A surface that mixes exposed hydrophobic groups with carboxylates poses a chemical problem: a binder must cover the first without stranding the second away from water. The hydrogenase assembly chaperone HypC/HupF, from the Terrabacteria group, presented such a surface to a 72-residue minibinder.

Target sequence: MCIPLVARVRSVSDGVAEVELIEGEVVQVSTALFPDVAVDEHVLLDRGLIIEVVTPEEAERLLSFFADLASLWEEEDARA

Starting binder: HHSDLFAVVKFFQVKRRRYAAIFFAKNGVGFEIGATLYPDGSIRVFLDEGAKNVSDEVVREAIRYVERRIRQ

Predicted complex (target, then binder):
């Protein structure tokens, strides 16, 4: 499943953020669209770019929804 | 950016005939829509719990957006 990545900002420097993915991997992404993003904020990622800053509650809701979709679509695919 | 009722954060294809979209309503409430395009051309939509916190009009327009994007 190709879902948008949800991450937490660990550091920001020179237009680049280090962000921590749910599984603990740290990646570098551009802050070009959100230059004021702060450490500990939750973000959505797309193609190496922060595309939105979200609350922890929205991050959890997004992850839960996409997990539910994955399960539903796996069930549909198993019946087909 | 596409409507006075919501902003679209992202619309994307998850896999063959399976789509998702992330929205913020103008009141700042986030919600999501999933969709399946079946071979007969029909579309089934799936709403997250966040959709309960926005008006029916916002949800209907967001569904219309998703259907339009799938059919282009």
């Amino acid at each position: 499943m190709c879902i948008p990545l949800v991450a937490r900002v660990r550091s920001v420097s020179d237009g680049v953020a280090e962000v921590e993915l749910i599984e603990g991997e740290v990646v570098q992404v551009s802050t070009a669209l959100f230059p004021d993003v702060a450490v500990d904020e939750h973000v959505l990622l797309d193609r190496g770019l922060i595309i939105e800053v979200v609350t922890p509650e929205e991050a959890e809701r997004l992850l839960s929804f996409f997990a539910d979709l994955a399960s539903l679509w796996e069930e549909e695919d198993a019946r087909a | 950016h596409h409507s006075d009722l919501f902003a679209v954060v992202k619309f994307f294809q998850v896999k063959r005939r399976r789509y998702a979209a992330i929205f913020f309503a103008k009141n700042g409430v986030g919600f999501e829509i999933g969709a399946t395009l079946y071979p007969d051309g029909s579309i089934r939509v799936f709403l997250d719990e966040g959709a309960k916190n926005v008006s029916d009009e916002v949800v209907r327009e967001a569904i219309r957006y998703v259907e339009r994007r799938i059919r282009q």

Nothing was measured at the bench; all structures and effects on binding were computed.

The binder's strands lay across target L62, F65, F66, L69 and W73, with the target acids D46, E52, E58, E76 and D77 around them. Each candidate was built from, and compared with, the working design, meaning the best so far.

## Candidate 1: R18I

By the model's reckoning, R18I made a far weaker binder than the starting design. On binder strand 2, R18 had rested against target W73 and formed salt bridges with target E76 and D77. Isoleucine is short and uncharged, so the loss of that pairing probably explained why the variant could not be placed reliably on the target.

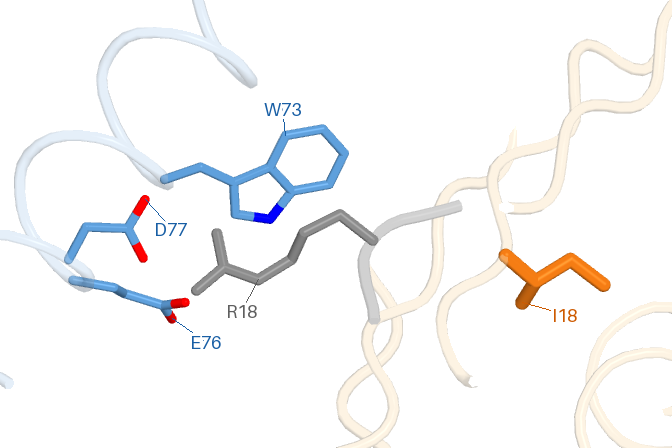
R18I laid onto the earlier pose near target W73, E76 and D77, with the old side chain gray, the new one orange and target residues blue. In every panel, a dashed line is a polar contact in that particular model; a bond that most other predictions lack is treated as absent in the text.

## Candidate 2: V14Y

As a result of V14Y, predicted affinity fell steeply. Binder V14, on strand 1, had leaned on target W73, whereas the variant had no dependable binding geometry. A phenol ring may have been too large for the space valine occupied.

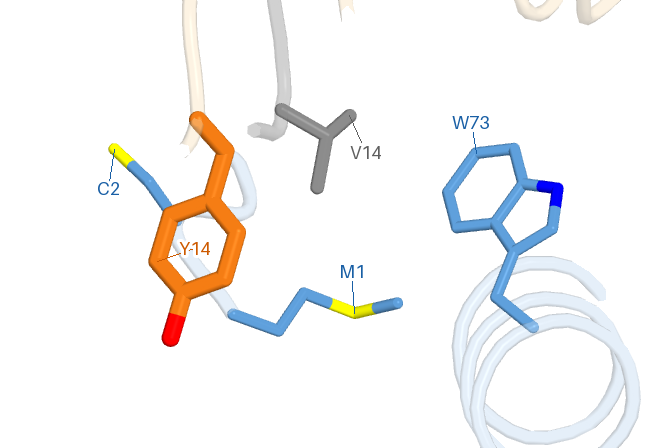
V14Y laid onto the earlier pose, with target M1, C2 and W73.

## Candidate 3: F31A and E32N

Modelled binding with F31A and E32N held about level. On binder strand 3, position 31 made no lasting target contact with either side chain. E32 had touched target L62 and F65 while sitting near the like-charged target E58; neutral N32 touched target F65 and F66.

Binder F24 gained contact with target E58, but binder Y38 lost its hydrogen bond to target E76. Gains and losses may have cancelled, and neither edit was kept.

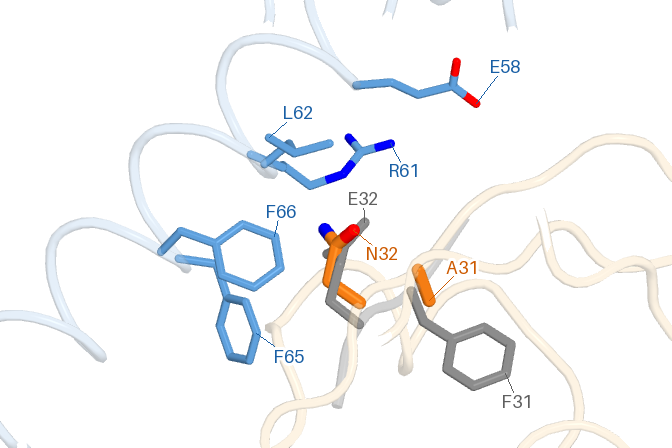
E32N and F31A, with target E58, R61, L62, F65 and F66.

## Candidate 4: I33T and G34I

The pair I33T and G34I was predicted to be strongly affinity-reducing. Both strand 3 residues had only grazed target F65, with G34 also skimming target L69, and no convincing complex emerged after the change. A branched side chain in place of glycine might have crowded the target helix, although neither edit was tested alone.

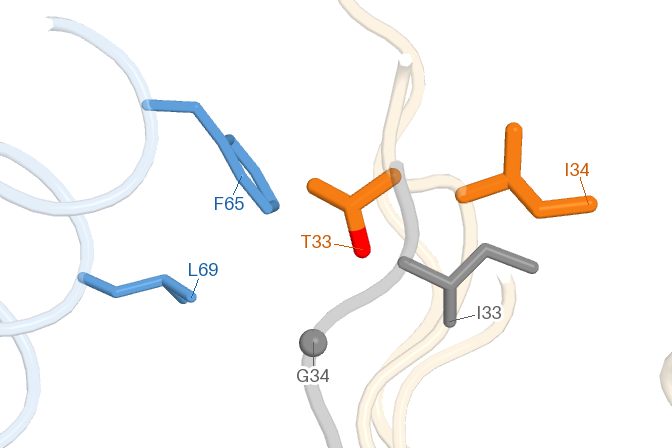
G34I and I33T laid onto the earlier pose, beside target F65 and L69.

## Candidate 5: F46L

With F46L in place, the binder was expected to hold the target far less well. On binder strand 4, F46 had covered target L69 and L72; the variant found no well-defined placement. Leucine is also hydrophobic, which suggested that the ring's reach or flat shape mattered.

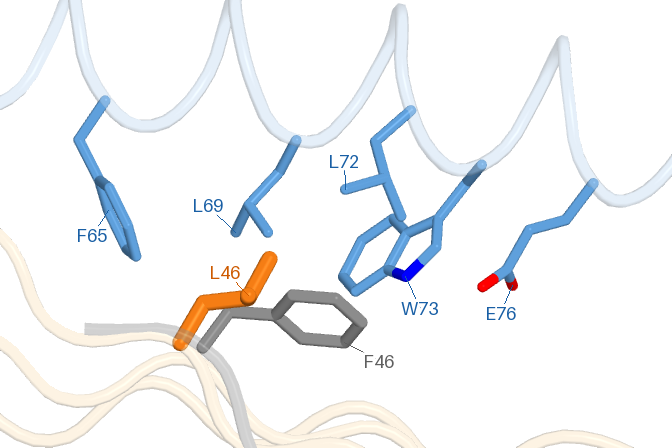
F46L laid onto the earlier pose, with target F65, L69, L72, W73 and E76.

## Candidate 6: A20M and G30N

Once A20M and G30N were in the sequence, computed affinity was essentially unchanged. On binder strand 2, A20 had touched target F66, and the longer M20 also reached target L62 and F65. On strand 3, G30 had brushed target E58 and R61, while N30 lay against E58 and made a backbone hydrogen bond to it.

Binder I22, however, lost contact with target F66, so packing may have been redistributed more than improved. Both edits were set aside.

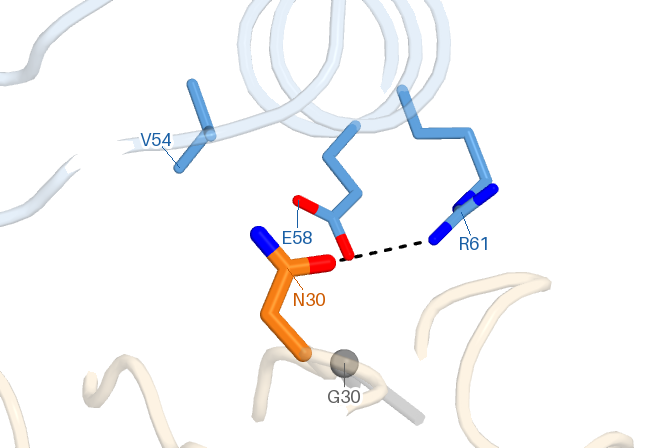
G30N, with target V54, E58 and R61.

## Candidate 7: K15E

The model rated the K15E variant a much weaker binder than the working design. Binder K15, on strand 1, had formed a salt bridge with target D77. The variant could not be positioned with confidence, plausibly because glutamate removed that pairing and set acid against acid.

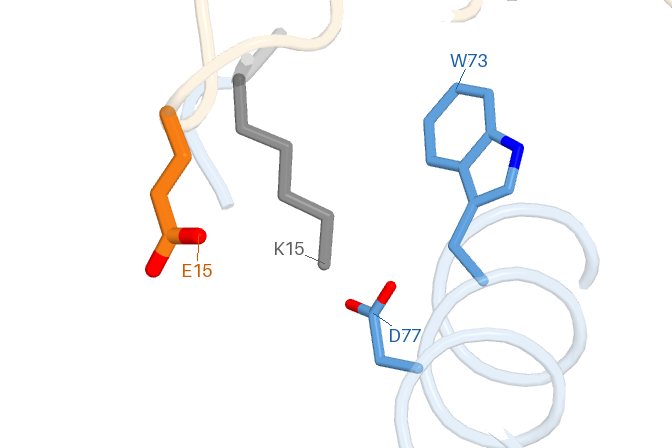
K15E laid onto the earlier pose, near target W73 and D77.

## Candidate 8: R18Y

R18Y caused a large drop in predicted affinity. Tyrosine could in principle lie against target W73 as binder R18 had, but it offered no positive charge to target E76 and D77. As with isoleucine, no reliable complex resulted, which again pointed to a need for charge.

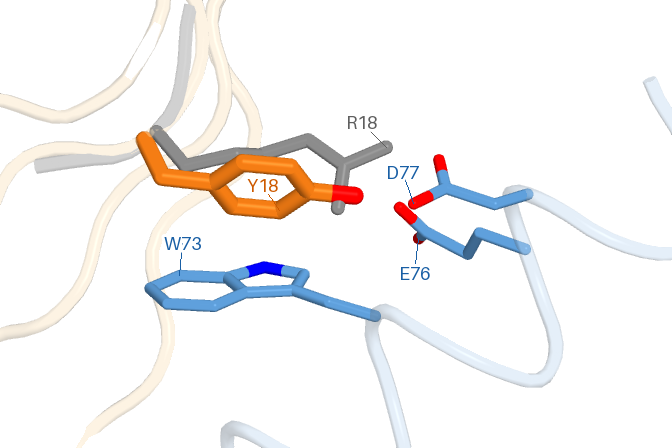
R18Y laid onto the earlier pose, with target W73, E76 and D77.

## Candidate 9: K15R

Computed binding with K15R worsened greatly. Arginine kept the charge that binder K15 had presented to target D77, yet the variant had no settled placement. Charge alone therefore seemed insufficient here. Lysine's slimmer tip may have mattered, but the contacts did not explain the loss.

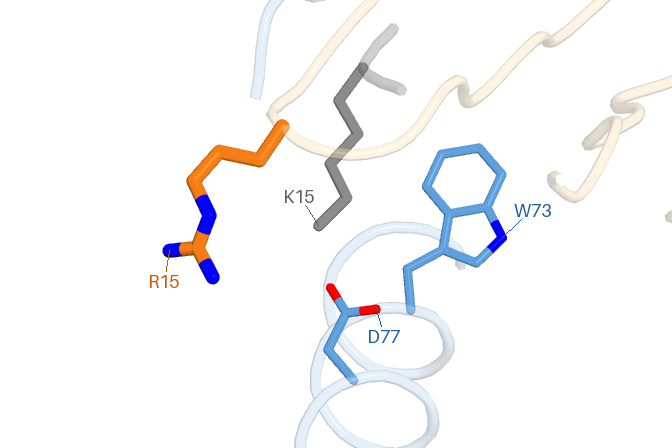
K15R laid onto the earlier pose, beside target W73 and D77.

## Candidate 10: R18M and G34F

Together, R18M and G34F were modelled as severely affinity-reducing. Methionine could not reproduce the salt bridges from binder R18 to target E76 and D77, and phenylalanine added bulk where binder G34 had skimmed target F65 and L69. Either edit could have accounted for the lack of a credible complex.

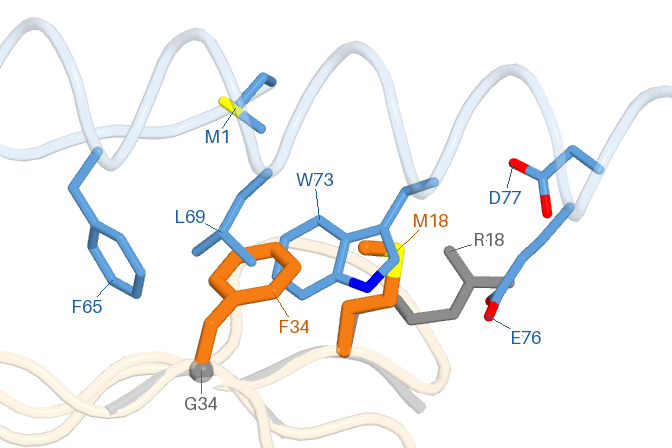
R18M and G34F laid onto the earlier pose, with target F65, L69, W73, E76 and D77.

## Candidate 11: E32M

With E32M in place, the binder was predicted to bind better. Methionine preserved the strand 3 contacts with target L62 and F65 while removing a negative charge near target E58. Binder V29 also settled against target E58 and gained backbone hydrogen bonds to it and to target R61.

Asparagine, tried alongside F31A, had removed the same charge without benefit, so the gain probably depended on a long nonpolar side chain as well. This candidate became the working design.

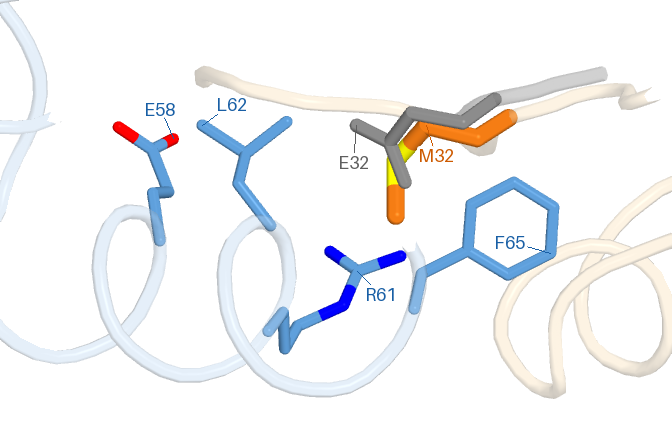
E32M, with target E58, R61, L62 and F65.

## Candidate 12: L47K

Once L47K was introduced, expected affinity was far lower. Binder L47, on strand 4, had made only glancing contact with target F65, so the interface offered little explanation for the variant's uncertain placement. Lysine may have disturbed the binder's own hydrophobic packing.

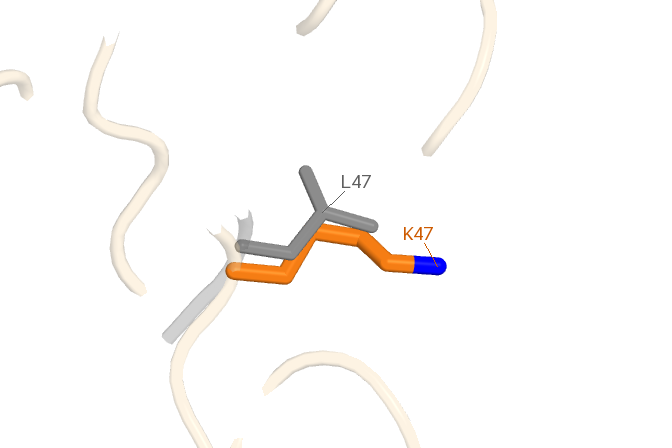
L47K, with no target residue close enough to be drawn.

## Candidate 13: A7R

In the model's estimate, A7R gave a stronger binder than the working design. On binder strand 1, A7 had no persistent target contact, whereas arginine reached target E52 and formed a salt bridge, a likely source of the gain.

Binder V9 also met target I51, and binder K10 gained contact with target P4 and a hydrogen bond to the backbone of target C2. Binder V29 lost its interactions with target E58 and R61. A7R was carried forward with E32M.

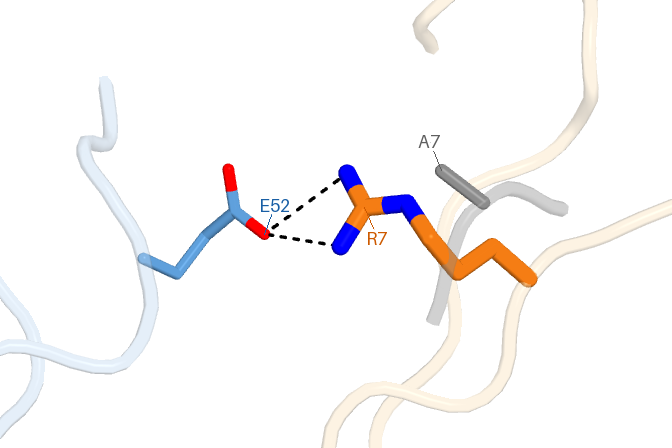
A7R beside target E52, with the old binder laid onto the new pose.

## Candidate 14: D48Y

As a result of D48Y, modelled affinity decreased sharply. In the working design, binder loop residue D48 formed a salt bridge with target R61 and touched target F65. Tyrosine gave no trustworthy complex, perhaps because it removed the complementary charge, added bulk, or both.

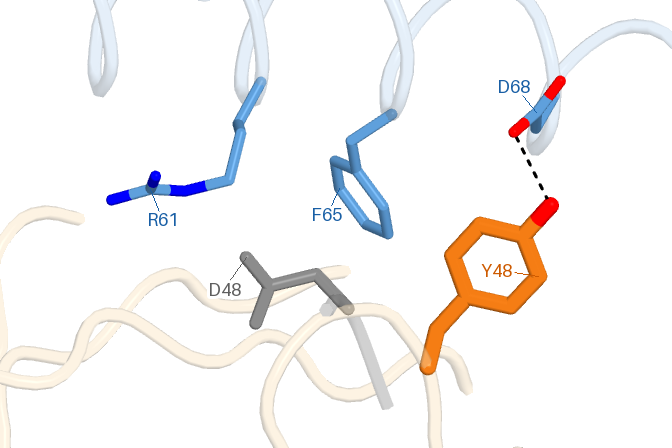
D48Y, with target R61, F65 and D68.

## Candidate 15: F12I and G50E

Predicted binding with F12I and G50E worsened. On binder strand 1, F12 had contacted target C2, I3, P4 and F66; the smaller I12 no longer reached I3. On binder helix 1, E50 formed a salt bridge with target R61, which glycine had scarcely touched.

Binder D48 lost its own bridge to that arginine, and binder K10 lost its contacts with target C2 and P4. One ion pair seemingly replaced another while packing thinned, though the edits' separate effects were unknown. Neither was kept.

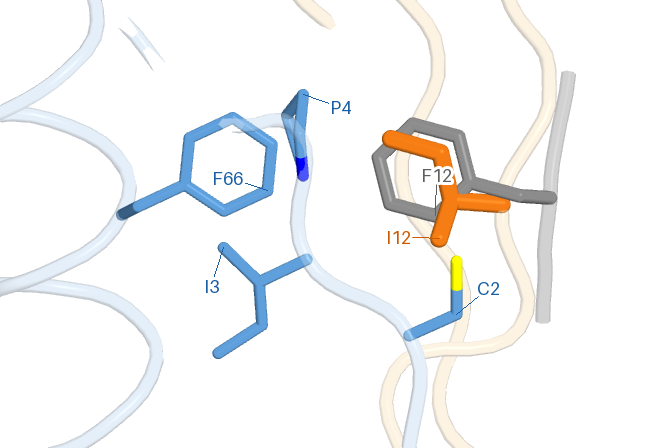
F12I, with target C2, I3, P4 and F66.

## Candidate 16: F24R and G30L

F24R with G30L was computed to be strongly affinity-enhancing. On binder strand 2, F24 had laid a nonpolar ring against target E52, V54 and E58. R24 instead formed salt bridges with those glutamates and a hydrogen bond to the backbone of target V53, apparently a better match for an acidic patch.

Binder L30 retained glycine's backbone hydrogen bond to target R61 and added contact with target E58. Binder M32 reached target F66, while binder V14 and K15 lost contact with target I3 and W73, respectively. The gain belonged to the pair, and both edits entered the working design.

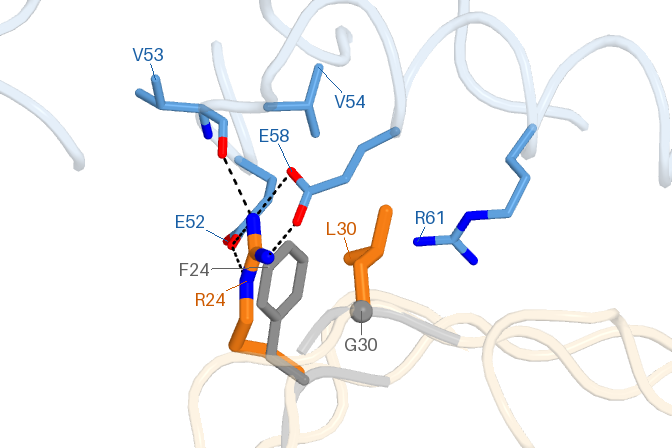
F24R and G30L, with target E52, V53, V54, E58 and R61.

## Candidate 17: R24Y

Carrying R24Y, the binder was expected to bind less well. Tyrosine touched target E52 and E58 and hydrogen-bonded to the latter, but gave up the salt bridges and the bond to target V53. Binder V9 lost target I51, and binder K10 lost target C2 and P4 while approaching the like-charged target R47.

New contacts from binder V14 to target I3 and binder L30 to target L62 evidently did not compensate. Since L30 was unchanged, the comparison supported a contribution from R24 itself, which was retained.

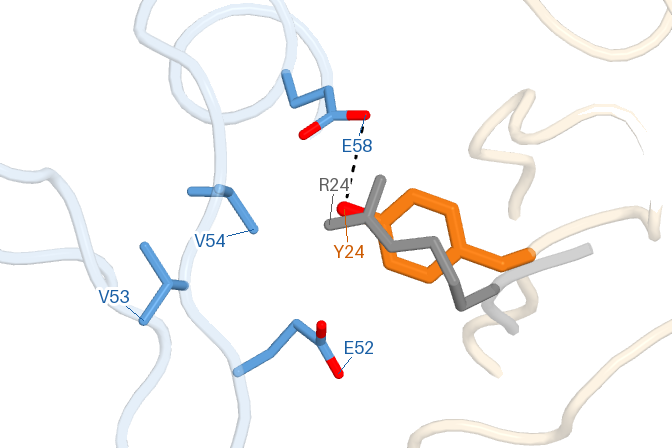
R24Y, with target E52, V53, V54 and E58.

## Candidate 18: R18K

Once R18K was in the sequence, predicted affinity stayed about the same. Lysine preserved the contact with target W73 and the salt bridges to target E76 and D77, and binder V14 gained contact with target I3. Set against the uncharged replacements, this suggested that position 18 needed a long, positive side chain. The working design kept arginine.

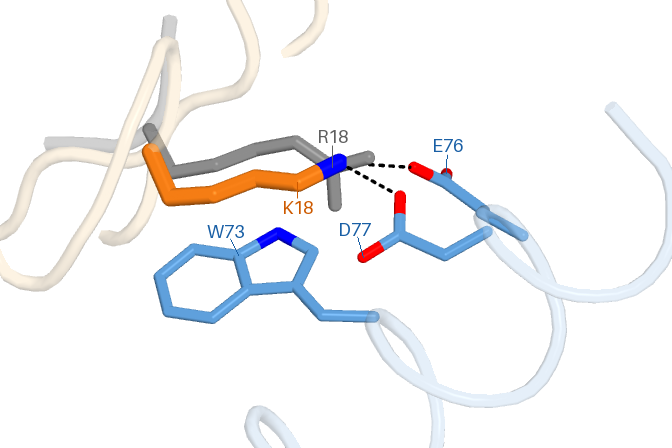
R18K, with target W73, E76 and D77.

## The resulting design

The best design overall was candidate 16, which carried A7R, F24R, G30L and E32M. It had a confidently modelled interface and was predicted to bind far better than the start.

Final binder: HHSDLFRVVKFFQVKRRRYAAIFRAKNGVLFMIGATLYPDGSIRVFLDEGAKNVSDEVVREAIRYVERRIRQ

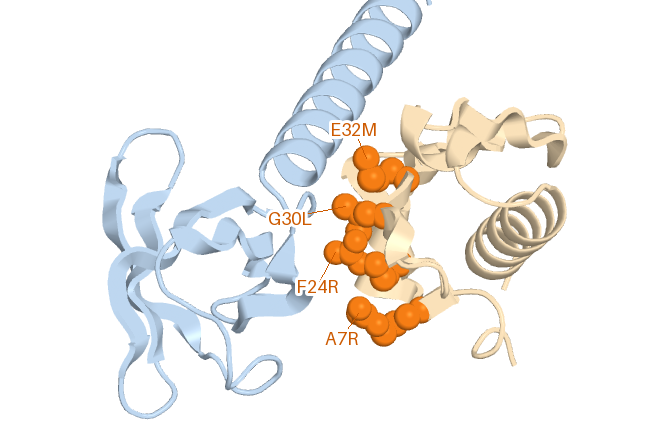
The final complex, with the target pale blue, the binder pale orange and side chains that differ from the start as orange spheres.

The predictions favored a nonpolar centre: binder F12 over target I3, P4 and F66, binder I22 and M32 around target L62 and F66, and aromatic binder F46 over target L69 and L72. They disfavored tyrosine in place of compact binder V14, lysine at binder position 47 and, on the evidence of paired edits only, bulk at binder G34.

Around that centre, they favored complementary charges: binder R7 at target E52, binder R24 at target E52 and E58, binder K10 at target D46, and binder D48 at target R61. Near target E76 and D77, binder position 18 accepted arginine or lysine, whereas position 15 tolerated neither replacement for lysine. In the models, this target preferred a binder that met its acids with long basic side chains and avoided facing them with other acids or uncharged rings.